# Side-chain substitutions in a minibinder for MsrB

The starting design is a helical minibinder of 91 residues. It rests its second and third helices, and the loop between them, on a loop-rich face of its target, peptide methionine sulfoxide reductase MsrB. All structures and binding outcomes here are computed predictions, not assay measurements.

Target sequence: MSKKNLDHLSEEQRYVTQEKGTEAPFTGELLHNKESGTYQCVCCGADLFSSDTKFDSGTGWPSFYDVMSSTAVKVEVDHSHGMVRQEVLCGSCNAHLGHVFNDGPDPTGLRYCINSLSLEFEKD

Starting design: GERERKLRELRKRIEKTEREAKEVIKELKELGAEKKAKKFASASQSLIGHRYDVLNQDFTIEQKEEFLDSTEEKFKKRAEKVLKEVEEENQ

A model of the two together, with the target as the first chain:
Amino acid sequence: MSKKNLDHLSEEQRYVTQEKGTEAPFTGELLHNKESGTYQCVCCGADLFSSDTKFDSGTGWPSFYDVMSSTAVKVEVDHSHGMVRQEVLCGSCNAHLGHVFNDGPDPTGLRYCINSLSLEFEKD
Amino acid sequence: GERERKLRELRKRIEKTEREAKEVIKELKELGAEKKAKKFASASQSLIGHRYDVLNQDFTIEQKEEFLDSTEEKFKKRAEKVLKEVEEENQ
Repeated sequence: MSKKNLDHLSEEQRYVTQEKGTEAPFTGELLHNKESGTYQCVCCGADLFSSDTKFDSGTGWPSFYDVMSSTAVKVEVDHSHGMVRQEVLCGSCNAHLGHVFNDGPDPTGLRYCINSLSLEFEKD
Repeated sequence: GERERKLRELRKRIEKTEREAKEVIKELKELGAEKKAKKFASASQSLIGHRYDVLNQDFTIEQKEEFLDSTEEKFKKRAEKVLKEVEEENQ
């Protein structure tokens, strides 16, 4: 199991990452961030997404079409609300990040829809 | 109470969008647009899932209504656009 030190998290960050909460749409600090850098797990600091893969989806949450590495995230089936979605977890610490969908752009066709509250940004 | 009645009304709006999405997907398939139907289905699943996420969390009724209103408009525009594109391509 991953060891977690969560003392640095706000209550909202804990709710999102630990209790699978969803941040309010269009409120995330990183939603409109266009700077070059790396998006890291707010819980454990693992590299998750590169700014190179971020795009504007118009959904109200940060969107990426690819991951930093093949082990950066885990994907698990999510049956909540009577729906079937693909939940995205931090590969290192299992923090809830968001969901992934098949309506994304080339080259992957994927859209990782990620809560800004689950991320911390390291500028290049 | 009034809050719970309003929450049931918002849930019914989400359920209506689910049915509308299924009808659009069916129509796209009948028009031969299988690839566009799959993309529309994925986008709709995302939108509907987030509406449920917002409904079931500790947001005010006003916040929930604003999100449902905004996403309902986006859904209708997306559906209208994709059906028009397919119909024009089939002419």

Along binder helix 2, K39, S42 and A43 gather around target D103, and S46 meets target F101 and R111. Binder H50 lies against target W61, while Q45, I48, Y52, D53 and N56 cover the target's H81, M83 and R85. In the binder's loop, Q57 reaches target Y15 and T22, and F59 touches target A24. From helix 3, F67 leans on target P25 and W61, and K74 hydrogen-bonds to the backbone of target G58.

1. Q: Binder Y52, in helix 2, rests against target H81 and M83. Does Y52S leave binding intact? A: Yes, and it improves predicted binding, so this variant becomes the running best. The serine has no steady target contact, and the pose shifts. Binder K39 gains a salt bridge to target D106, and binder S46 packs against target N102 and hydrogen-bonds to its backbone. Binder S42 and Q45 lose their hold on target N102 and M83, respectively. Removing the bulky ring may let the helix settle more favorably.

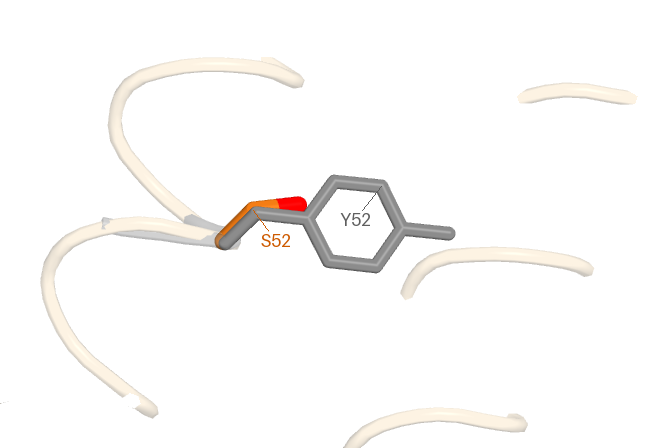
Y52S, with the old binder laid onto the new pose, the old side chain gray and the new one orange; target residues, blue in close-ups, are too distant to be drawn here. Only one of the repeated predictions is pictured each time, with dashes for its possible hydrogen bonds; the discussion ignores those that don't recur across predictions.

2. Q: Binder K74, in helix 3, now only grazes target D56, S57 and G58. How does K74I rate as a modification? A: Beneficial, by prediction, and it is carried forward. The isoleucine packs against target G58, and binder R78 gains a salt bridge to target D103. Binder K39, S46 and F59 lose contacts with target D106, N102 and W61, respectively. Glycine leaves its backbone exposed, which may suit a compact nonpolar neighbor better than a flexible, charged one.

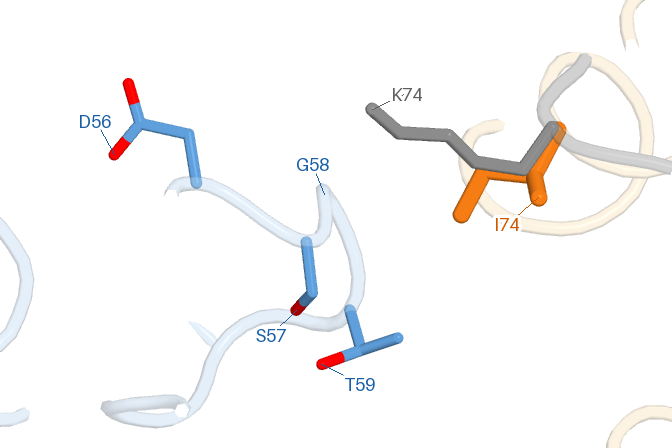
K74I beside target D56, S57, G58 and T59.

3. Q: Binder H50, in helix 2, sits against the rings of target W61 and F101. How does H50I change binding? A: It erodes predicted binding, so histidine stays. The isoleucine touches the same rings, while binder S70 gains contact with target F26 and binder A43 loses target D103. Nonpolar contact alone seems insufficient here, and histidine's flat shape or polar nitrogens may matter.

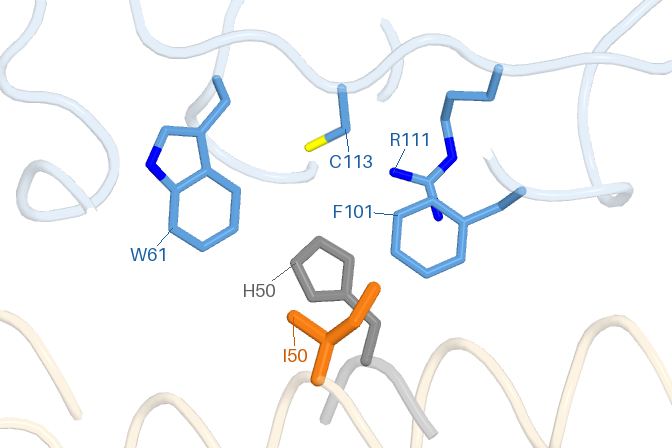
H50I with target W61, F101, R111 and C113.

4. Q: Binder E66, in helix 3, lies against target F26. Does E66F make the binder less effective? A: Yes, far less effective in the prediction, and the variant is dropped. No reliable pose emerges, so there are no new contacts to explain the result. Pairing aromatic rings sounds attractive, but a rigid ring may not fit where the flexible glutamate does.

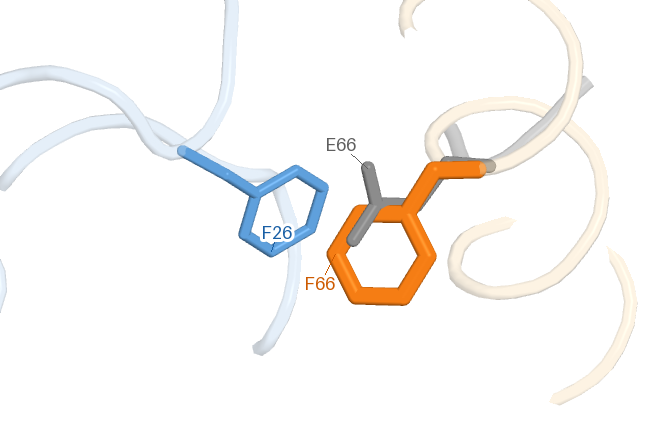
E66F next to target F26.

5. Q: Binder H50 still contacts target W61 and F101. Gain, loss or no change from H50W? A: A large predicted loss, leaving the running best as it is. The binder cannot be placed with confidence. Tryptophan is probably too big, and together with the isoleucine result this suggests a site suited to a small, polar ring.

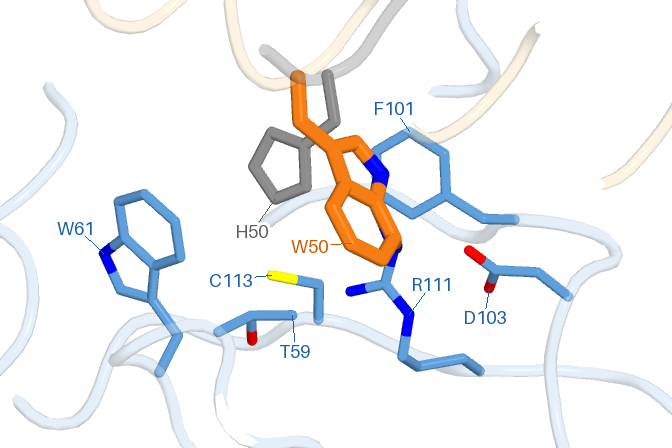
H50W among target T59, W61, F101, D103, R111 and C113.

6. Q: Binder F59, in the loop, lies along target T22, E23, A24 and P25. What would you anticipate from F59V? A: A steep decline is predicted, and phenylalanine is retained. The variant has no dependable pose. Valine is probably too short to cover this stretch of target loop as a broad ring does.

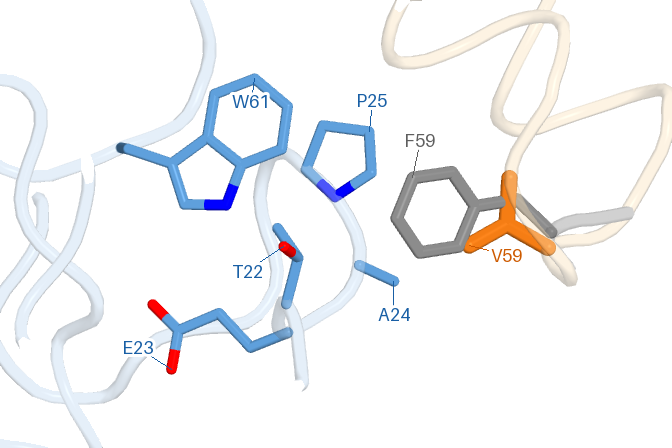
F59V laid onto the earlier design's pose, with target T22 to P25 and W61.

7. Q: Binder Q45, in helix 2, has no steady target contact in the running best. Does Q45A leave binding intact? A: No, it severely impairs predicted binding and is set aside. No convincing arrangement of the complex is found. The contacts do not explain this, and alanine is normally comfortable in a helix.

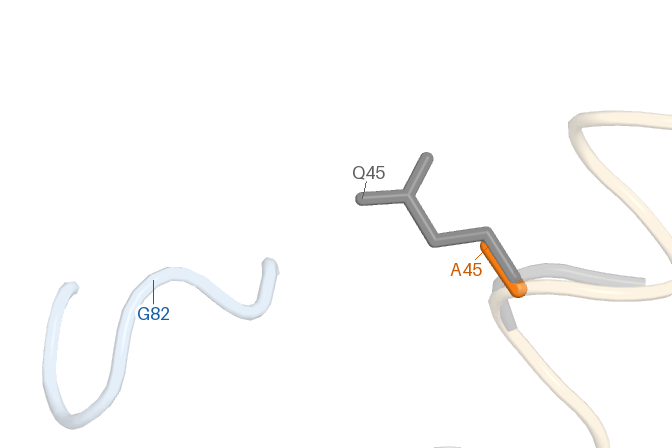
Q45A laid onto the earlier design's pose, near target G82.

8. Q: Binder S42, in helix 2, just brushes target N102. How should we rate S42I? A: Beneficial, as computed, and it joins the running best. The isoleucine also only brushes that asparagine, but contacts return elsewhere: binder K39 forms its salt bridge with target D106, and binder S46 and F59 pack against target N102 and W61, respectively. The benefit may be indirect, perhaps through a steadier or better-seated helix.

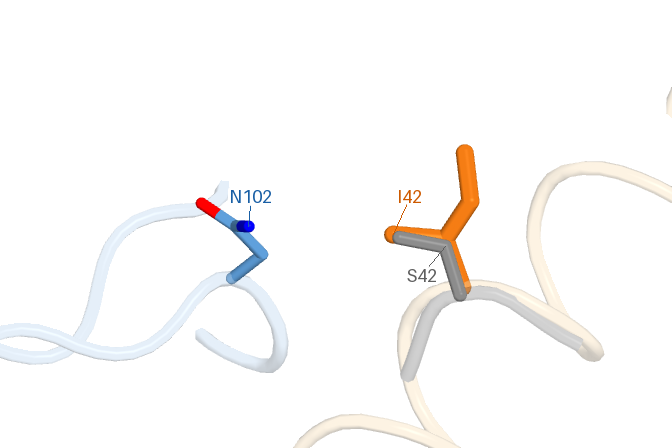
S42I beside target N102.

9. Q: Binder F59 now touches target W61 as well as T22 through P25. What does F59L do to binding? A: It sharply erodes predicted binding and is not kept. The binder's placement becomes uncertain. Leucine is longer than valine and similarly nonpolar, so the missing ingredient may be the flat aromatic face.

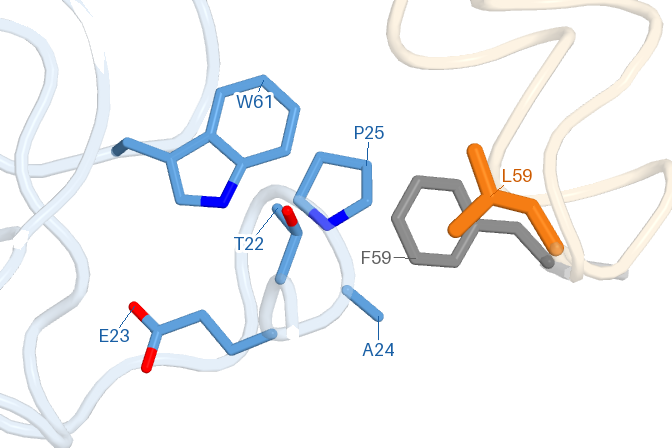
F59L laid onto the earlier design's pose, with target T22 to P25 and W61.

10. Q: Binder F59 spans that same target loop and W61. Does F59E render the binder less effective? A: Yes, it is predicted to be much less effective, so the ring stays. No trustworthy pose results. Glutamate probably gives up the ring's packing, and it may also bring a negative charge close to target E23.

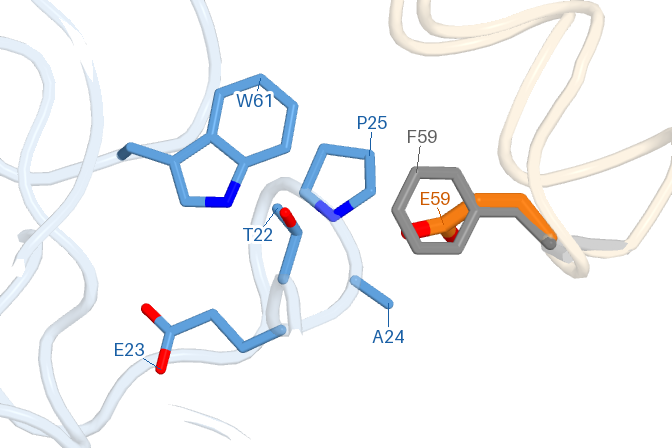
F59E laid onto the earlier design's pose, with target T22, E23, A24, P25 and W61.

11. Q: With binder F59 still against target T22 through P25 and W61, is F59P a gain, a loss or no change? A: A heavy loss in modelled binding, and the variant is discarded. It has no well-defined position on the target. Proline's small ring is unlikely to reach as far as phenylalanine's, and its constrained backbone could reshape the binder's loop.

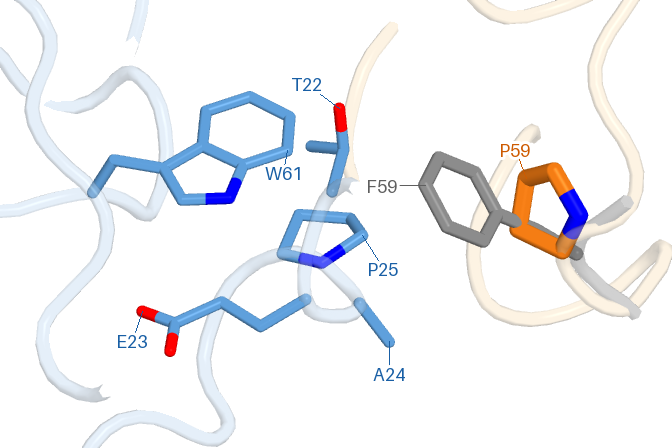
F59P laid onto the earlier design's pose, with target T22 to P25 and W61.

12. Q: Binder S46, in helix 2, nestles against target N102 and hydrogen-bonds to its backbone. What outcome would you expect from S46K? A: A large decline in computed binding, so serine remains. The prediction offers no reliable complex. A long, charged lysine probably crowds this close approach and cannot reproduce the short hydroxyl's hydrogen bond.

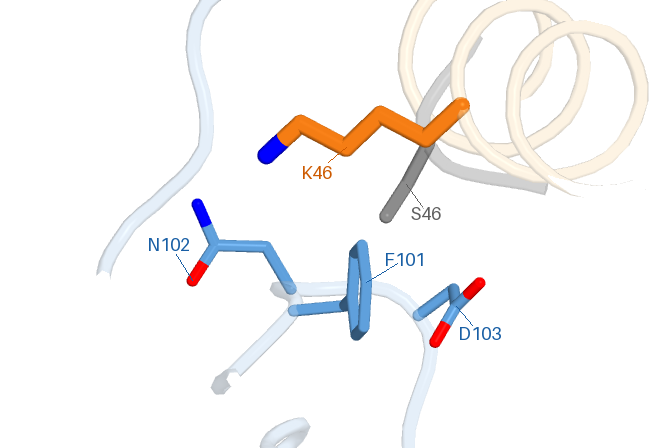
S46K with target F101, N102 and D103.

13. Q: Binder F67, in helix 3, packs against target P25, T59 and W61. Does F67I leave binding intact? A: No, predicted binding is badly impaired, and the running best stands. The variant cannot be confidently positioned. Aromatic rings pack well against proline and tryptophan, and the smaller, branched isoleucine likely fails to fill the space between them.

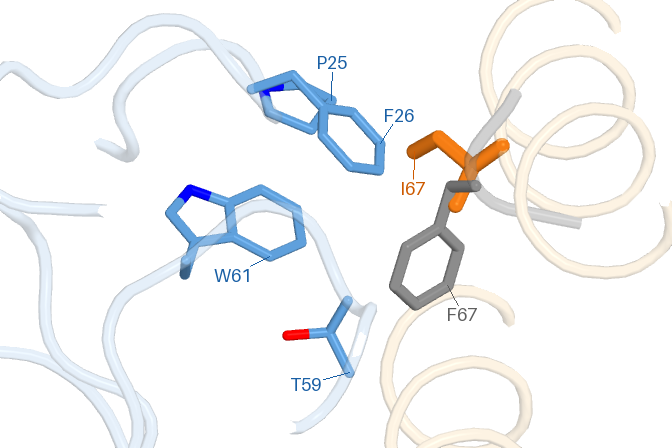
F67I with target P25, F26, T59 and W61.

14. Q: Binder T71, in helix 3, makes only glancing contact with target T59. How does T71F rate? A: Very harmful, according to the prediction, and it is not adopted. No clear pose is found. Light contact need not mean spare room, and the large ring may collide with the target or with neighboring binder side chains.

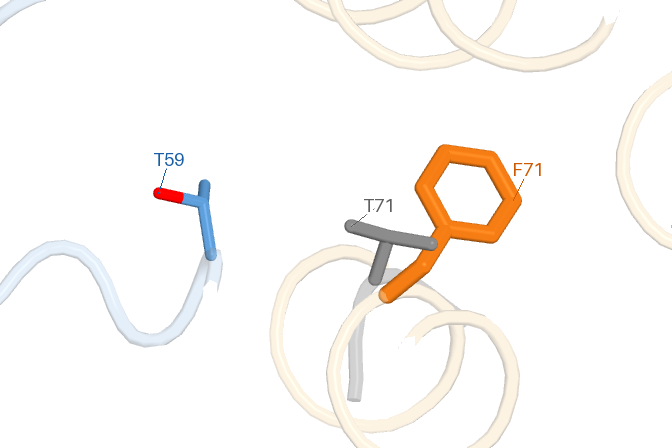
T71F near target T59.

15. Q: Binder D58, in the loop, has no lasting contact with the target. How does D58P change binding? A: It boosts predicted binding and is carried forward. The proline only skims target Y15, which hardly explains the gain. It may instead stiffen the loop in a shape that presents the neighboring binder F59 to the target.

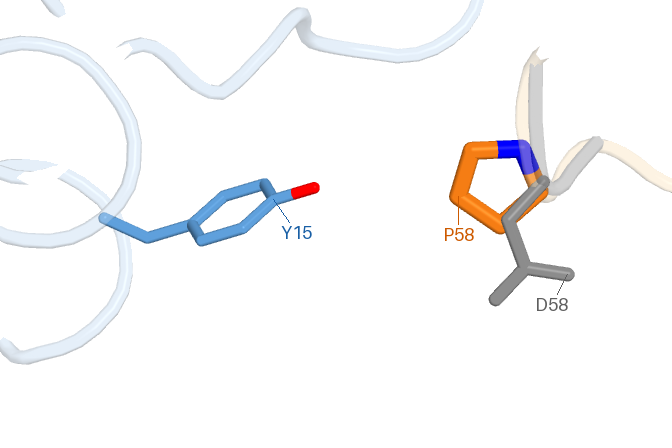
D58P near target Y15.

16. Q: With proline now beside it, binder F59 still covers target T22 through P25 and W61. Does F59V make this version less effective? A: Yes, far less effective as modelled, and phenylalanine is kept. Once again there is no dependable pose. The altered loop apparently cannot compensate for the missing ring.

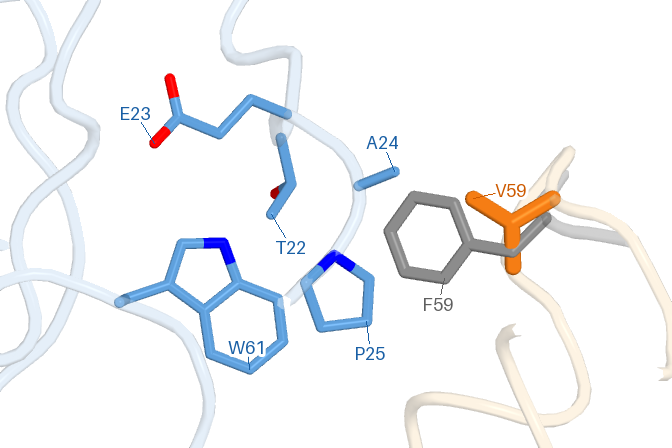
F59V laid onto the earlier design's pose, alongside target T22, E23, A24, P25 and W61.

17. Q: Binder L47, in helix 2, lightly touches target D103 and R111. Gain, loss or no change from L47V? A: A predicted loss, so leucine stays. The valine does pack against target D103, but that closer contact brings no advantage. Valine branches near the backbone and is less favorable in helices, which may account for the decline.

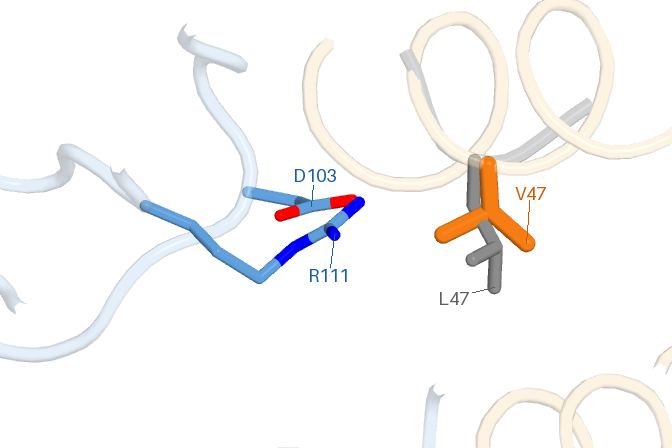
L47V with target D103 and R111.

The best design overall combines Y52S, K74I, S42I and D58P. Its predicted binding is far better than that of the starting design, and its interface is modelled with confidence.

Final design: GERERKLRELRKRIEKTEREAKEVIKELKELGAEKKAKKFAIASQSLIGHRSDVLNQPFTIEQKEEFLDSTEEIFKKRAEKVLKEVEEENQ

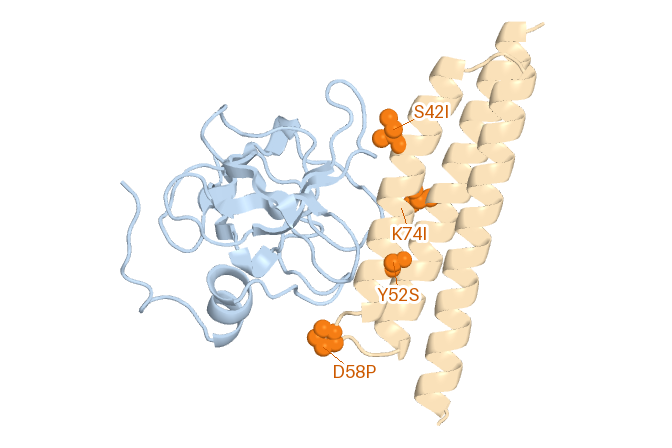
The whole final complex, with the target pale blue, the binder pale orange and the side chains that differ from the start as orange spheres.

So what does MsrB want from a binder? The predictions favor rings around target W61. These are phenylalanine at binder position 59, covering target T22 through P25, phenylalanine at 67, against target P25 and T59, and histidine at 50, which also meets target F101 and hydrogen-bonds to target R111. Nearby, binder E66 and S70 rest on target F26, and a nonpolar isoleucine at binder position 74 sits against target G58.

Polar contacts complete the modelled interface. A small serine at binder position 46 bonds to the backbone of target N102, and binder K39, D53 and R78 form salt bridges with target D106, R85 and D103, respectively. At binder positions with little direct contact, the predictions favor serine at 52, isoleucine at 42 and proline at 58, along with the original Q45 and L47. They argue against non-aromatic replacements at 59 or 67, isoleucine or tryptophan at 50, a long charged side chain at 46, and a bulky ring at 66 or 71.